Variants of a minibinder against UPF0102 protein NVI5450_2525

The target was UPF0102 protein NVI5450_2525 from Moritella.

Target sequence: MRTRTLKLKQPRKRGEYFEGIAADFLQRQGLIILARNFACRQGEIDLICQHGASSDVKSTTALPTLVFVEVKYRQYTHYGGAISAIPVTKQRKLRYTAQYYMVRNGINENYTPCRFDVIAIEGSSDNIQWITNAF

Starting binder sequence: MSEEVRKEINKLIAIYQKQFKTLILQKMGLDKLLDHLKLEKKTKKKVEKIYDIVKDQEFAAQNSAISLEELLD

A model of the two together, with the target as the first chain:
Amino acid sequence: MRTRTLKLKQPRKRGEYFEGIAADFLQRQGLIILARNFACRQGEIDLICQHGASSDVKSTTALPTLVFVEVKYRQYTHYGGAISAIPVTKQRKLRYTAQYYMVRNGINENYTPCRFDVIAIEGSSDNIQWITNAF
Amino acid sequence: MSEEVRKEINKLIAIYQKQFKTLILQKMGLDKLLDHLKLEKKTKKKVEKIYDIVKDQEFAAQNSAISLEELLD
């Protein structure tokens, strides 16, 4: 079935659309969406997810991982390399925003595995690249 | 830069990171206090001023840590 839903023309609505596509993709990969568009004064994280099941009390090999996700969209690109690059200044802001989330939710970073991923969507919603541990 | 200078910069970064986390916890405590003061308008206003100070301190601690991290690039 092909949807003829109008393409969002405003950057903010278009971003929310692609964040939804990314969230659906990650859920199909088995991740649980914990938050969307989490923001504090200096930063914003598009998606916050859990990868892995809530572990048994004593499982050390199945500890769930907290995953902070940046969603990138480009309609078409002449270069593939630009999709994977997050500027260092943005990486730092994302790390402090993630720290804010963890403190607010009582999550101790010292025993909660976490990582930063990128979902890159190019052209249509069918061209999705999931880059784990992107930074 | 020398190894000793780099070591001292990392110590300062850790201090500001700890301050950043502590200030978040202070804001959470002030939020709980504001919830208890919802009908005490005069006292609530005084606590809101404290909250605004802590919010600015949190921002400053984060910015200080980031500025120090940039020295290590």

All structures and binding outcomes described here were predicted by computation, and none was measured.

The first round introduced p.Ala65Met into the binder's second helix, where alanine rested against target Tyr96. Applied to the starting sequence, which served as the initial working design, the mutation was predicted to strongly disfavor binding. The variant could not be placed reliably on the target, perhaps because methionine needed more room than was available beside the ring.

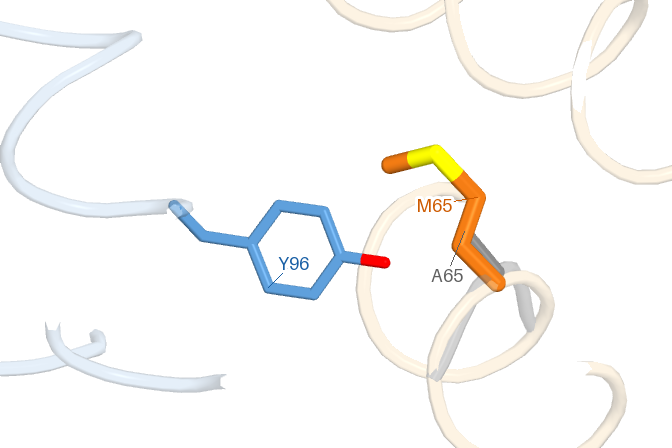
Binder mutation p.Ala65Met with target Tyr96, showing the old side chain in gray, the new in orange and the target residue in blue. Only one of the repeated predictions is pictured each time, with dashes for its possible hydrogen bonds; a bond that most other predictions lack is treated as absent in the text.

Round 2 made p.Glu58Gly, removing a second-helix side chain that lay against target Tyr100. The variant was expected to bind far more weakly than the working design. Its binding mode was uncertain, but glycine probably both gave up the contact and loosened the helix.

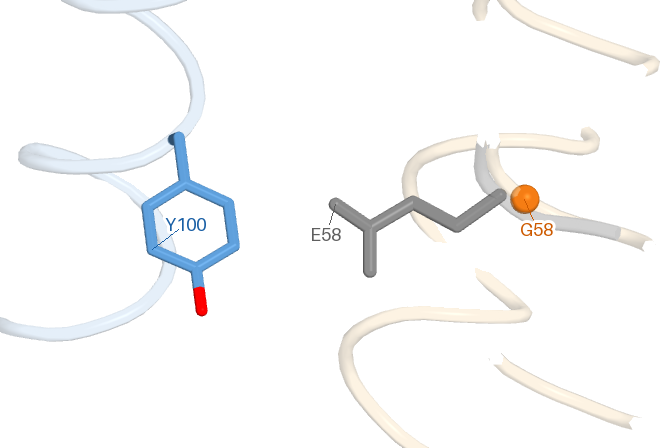
Binder mutation p.Glu58Gly with target Tyr100, the variant overlaid on the earlier pose.

In round 3, p.Glu69His replaced a second-helix glutamate that packed against and hydrogen-bonded with target Arg92 and Tyr96, and also formed a salt bridge to that arginine. The predicted binding outlook was strongly negative. No dependable complex emerged, and a largely neutral ring was presumably a poor substitute for the carboxylate.

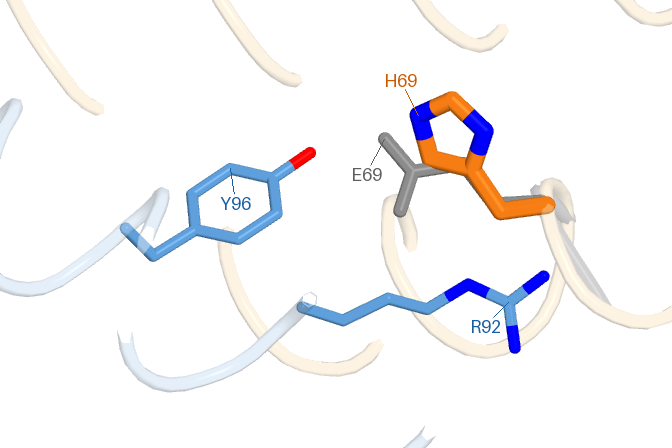
Binder mutation p.Glu69His with target Arg92 and Tyr96, the variant overlaid on the earlier pose.

Round 4 tested p.Ile66Asp at a second-helix position in contact with target Arg92 and Tyr96. Against the working design, it lost heavily on predicted binding. The model gave no trustworthy arrangement, although burying a charge in place of a hydrophobic group was a plausible cause.

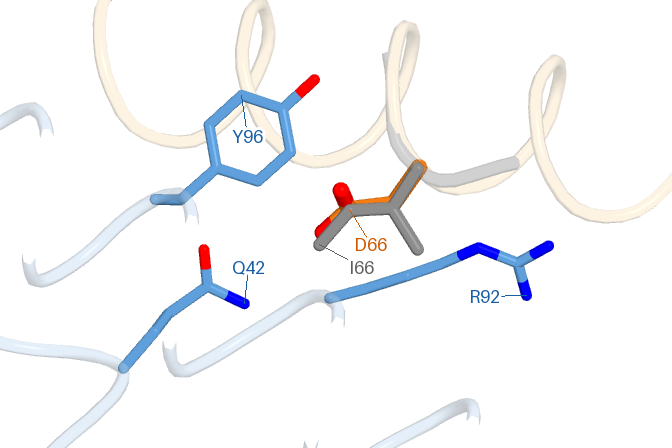
Binder mutation p.Ile66Asp with target Gln42, Arg92 and Tyr96, the variant overlaid on the earlier pose.

In round 5, p.Glu70Arg reversed the charge of a second-helix residue that only grazed target Arg92. Given this mutation, the binder was predicted to bind worse. Its placement became uncertain, possibly because an attraction to the target arginine had turned into repulsion.

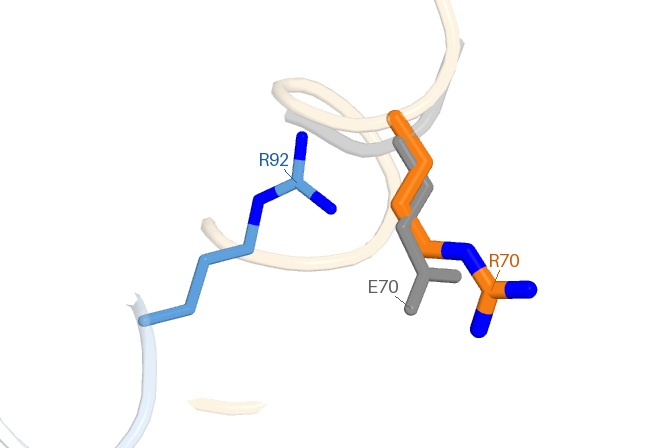
Binder mutation p.Glu70Arg with target Arg92.

Round 6 made p.Met28Trp in the first helix, where methionine leaned on target Val103 and Arg104. In the model, the mutation greatly disfavored binding relative to the working design. No reliable geometry was obtained; the rigid indole may have been too bulky for a site that accommodated a flexible chain.

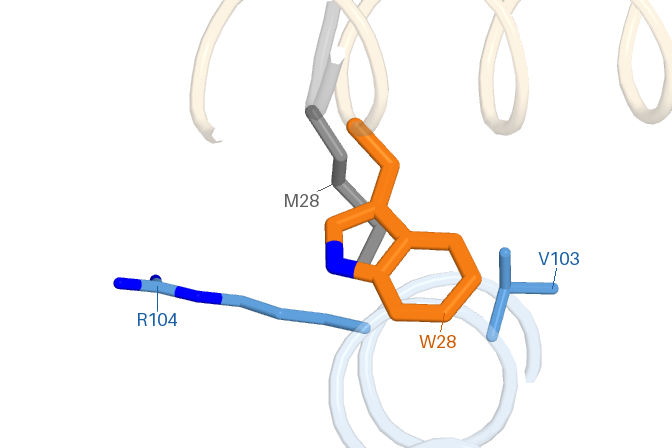
Binder mutation p.Met28Trp with target Val103 and Arg104.

Round 7 tested p.Glu69Arg, again replacing the glutamate that engaged target Arg92 and Tyr96. Much weaker binding was predicted than for the working design, and the variant had no well-defined position on the target. Like charges may have repelled, but the histidine result suggested that losing the carboxylate was costly in itself.

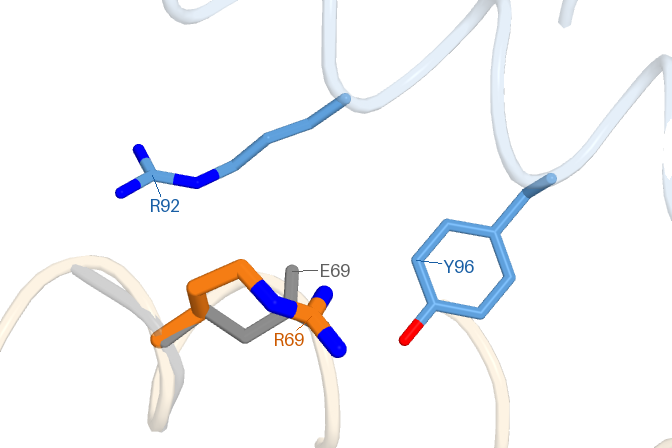
Binder mutation p.Glu69Arg with target Arg92 and Tyr96, the variant overlaid on the earlier pose.

In round 8, p.Ile66Ser put a small polar residue where isoleucine met target Arg92 and Tyr96. The computed binding outlook was strongly negative, with no credible complex. Because neutral serine and charged aspartate both fared poorly, lost hydrophobic packing was a likelier common cause than charge.

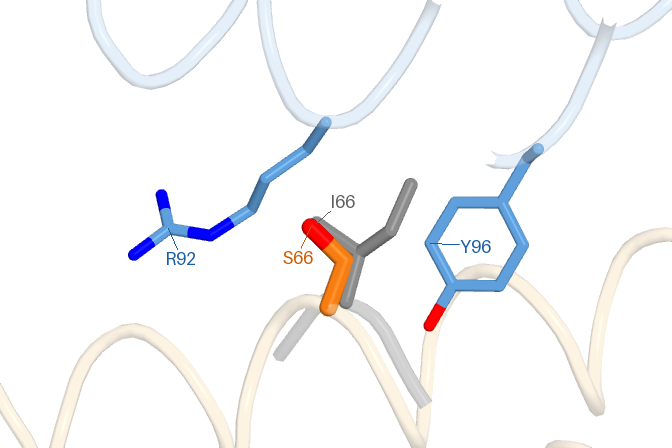
Binder mutation p.Ile66Ser with target Arg92 and Tyr96.

Round 9 introduced p.Lys21Met into the first helix, where lysine contacted target Val103 and formed a salt bridge with target Glu109. The variant lost to the working design on predicted binding. Its contacts could not be assigned with confidence, but methionine could mimic only lysine's nonpolar stem, suggesting that the charge mattered.

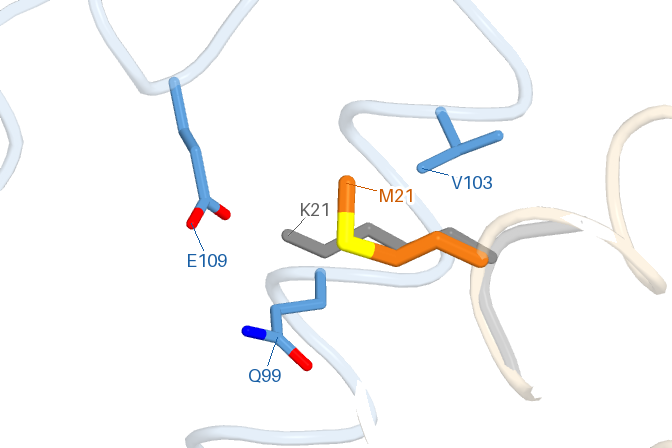
Binder mutation p.Lys21Met with target Gln99, Val103 and Glu109.

Round 10 applied p.Lys55Asp to the still unchanged starting sequence, at a second-helix lysine that brushed target Arg41. With this mutation, the binder was predicted to bind far better, and the variant became the working design. The new aspartate formed a salt bridge with target Arg41, already the partner of binder Asp56 in the starting complex. The gain probably came from exchanging a repulsion for an attraction.

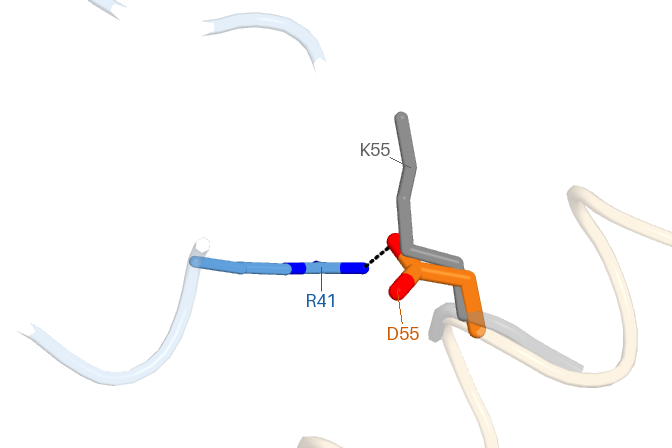
Binder mutation p.Lys55Asp with target Arg41, the old binder overlaid on the new pose.

In round 11, p.Asp55Glu lengthened the acid newly paired with target Arg41 by one methylene. Applied to the working design, it was predicted to disfavor binding, so aspartate stayed. Glutamate made only marginal contact with the arginine, implying that the salt bridge depended on geometry as well as charge.

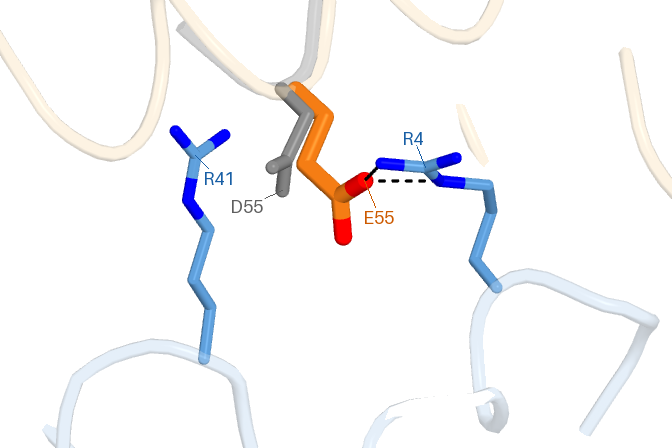
Binder mutation p.Asp55Glu with target Arg4 and Arg41.

Round 12 tested p.Glu58Tyr at a glutamate that now hydrogen-bonded to target Gln42 while lying against target Tyr100. The variant was expected to bind far more weakly than the working design. The binder sat differently, with the new tyrosine against target Tyr96 and Gln99 and hydrogen-bonded to the latter. Together with the glycine result, this suggested that glutamate helped hold the original arrangement.

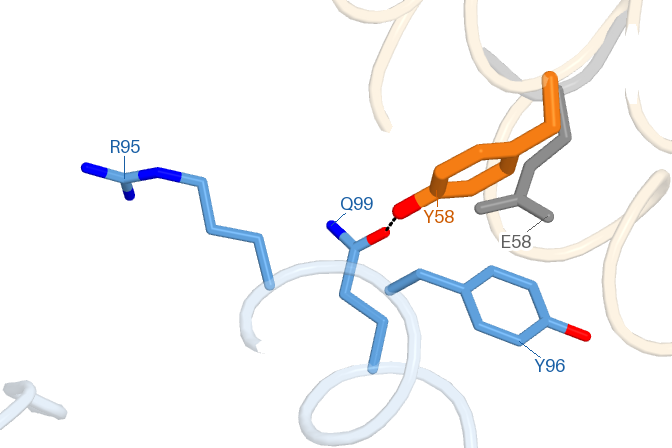
Binder mutation p.Glu58Tyr with target Arg95, Tyr96 and Gln99, the old binder overlaid on the new pose.

In round 13, p.Lys27Val replaced a first-helix lysine that only skimmed target Tyr100 in the working design. The modelled binding outlook was negative. Valine scarcely reached target Arg104, while binder Lys21 lost its packing against target Val103 and binder Gln62 its hydrogen bond to target Gln42. The beta-branched residue, less suited to a helix, may have shifted the binder's seating.

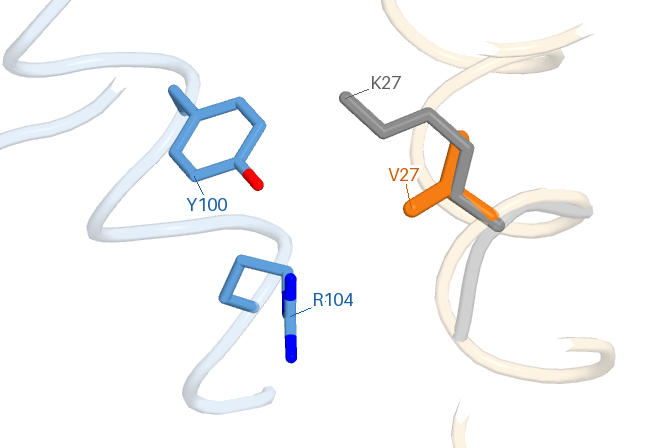
Binder mutation p.Lys27Val with target Tyr100 and Arg104.

Round 14 made p.Ile24Leu in the first helix, where isoleucine nestled among target Tyr100, Val103 and Arg104. Against the working design, it lost by a wide margin on predicted binding. Leucine kept the tyrosine and valine contacts but not the arginine. Binder Phe20 gained contact with target Gln99, whereas binder Lys21 and Met28 no longer packed against target Val103 and Arg104, respectively. Side-chain shape thus appeared to matter even at equal size.

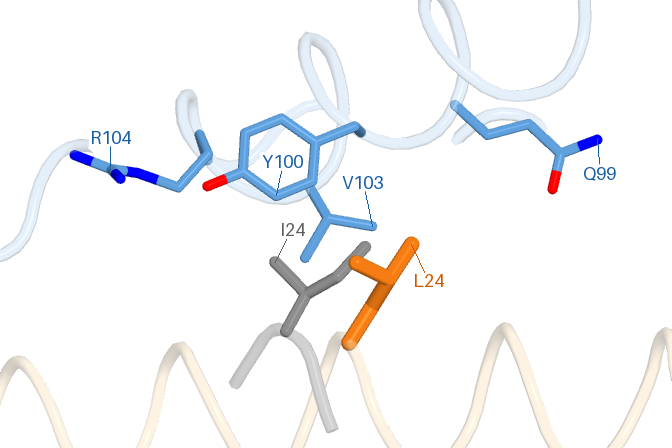
Binder mutation p.Ile24Leu with target Gln99, Tyr100, Val103 and Arg104.

In round 15, p.Leu25Lys placed a charge at a first-helix position touching target Val103. Given this mutation, the binder was predicted to bind about as well as the working design, and leucine was retained. Lysine preserved the contact, presumably through its aliphatic stem.

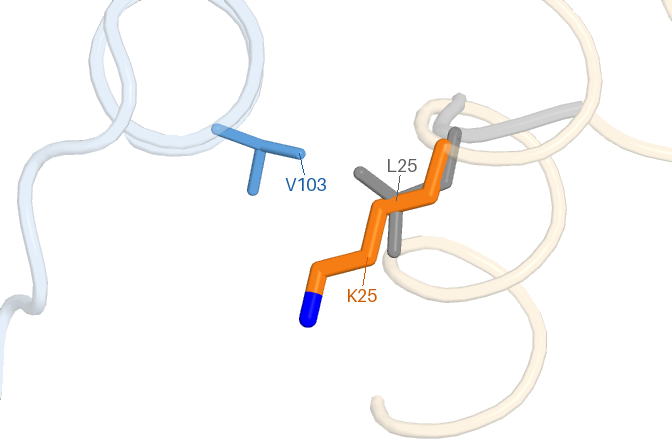
Binder mutation p.Leu25Lys with target Val103.

Round 16 tested p.Asp31Glu, lengthening a first-helix acid that formed a salt bridge with target Arg104. Applied to the working design, the mutation was predicted to favor binding and was carried forward. Glutamate made the same salt bridge, so the contacts alone did not explain the gain, although extra reach may have eased the pairing.

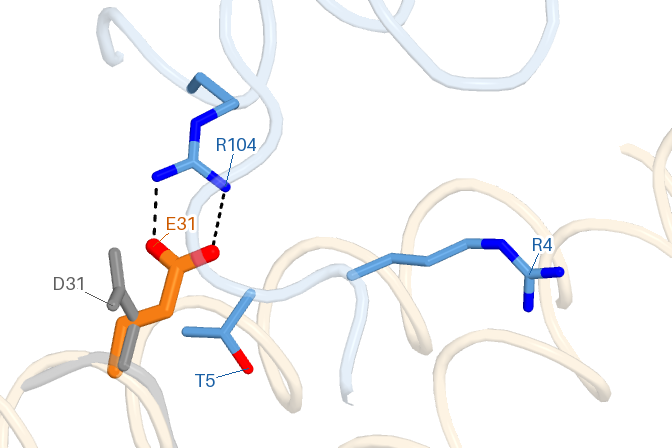
Binder mutation p.Asp31Glu with target Arg4, Thr5 and Arg104.

In round 17, p.Ile24Phe replaced the isoleucine that now rested against target Tyr100 and Val103. The variant was expected to bind much more weakly than the updated working design, and it could not be positioned with confidence. As with leucine, the likely reason was a shape mismatch at a closely fitted site.

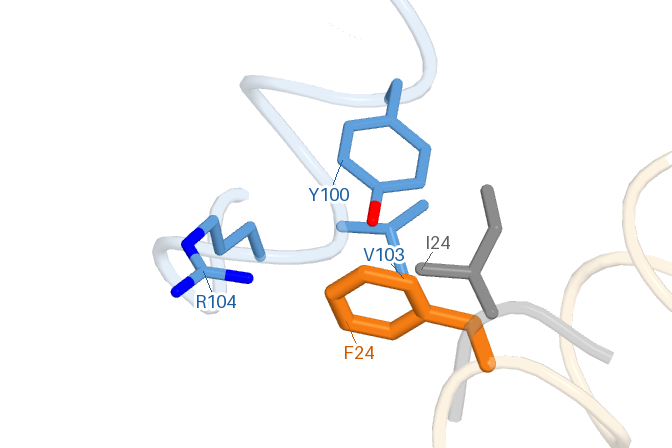
Binder mutation p.Ile24Phe with target Tyr100, Val103 and Arg104.

The best design of the series carried p.Lys55Asp + p.Asp31Glu. It was predicted to bind far better than the starting sequence, with a confidently modelled interface.

Final binder sequence: MSEEVRKEINKLIAIYQKQFKTLILQKMGLEKLLDHLKLEKKTKKKVEKIYDIVDDQEFAAQNSAISLEELLD

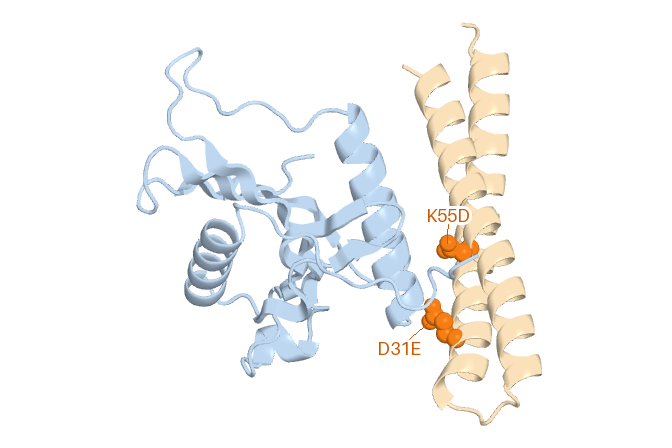
The whole final complex, with the target in pale blue, the binder in pale orange and the side chains of binder Glu31 and Asp55 as orange spheres.

Overall, the predictions favored a binder that met the target's arginines with acids: Asp55 and Asp56 for target Arg41, Glu69 and Asp73 for target Arg92, and Glu31 for target Arg104. The preferred length depended on the site, with aspartate ahead at binder position 55 and glutamate at 31. They also favored binder Lys21 opposite target Glu109, and binder Glu58 beside target Gln42 and Tyr100. Binder Gln17, Phe20, Gln62, Ala65, Ile66 and Glu69 surrounded target Tyr96, while binder Ile24, Leu25 and Met28 covered the patch formed by target Tyr100, Val103 and Arg104. Binder positions 17, 20, 56, 62 and 73 were never varied, so their roles rested on modelled contacts alone.

For packing, the predictions favored small alanine at binder position 65, isoleucine at 24 and 66, and flexible methionine at 28, while position 25 tolerated lysine. They argued against added bulk at 24, 28 or 65, altered branching at 24, small polar residues at 66, valine at 27, loss of glutamate at 58 or 69, and positive charge facing the target's arginines.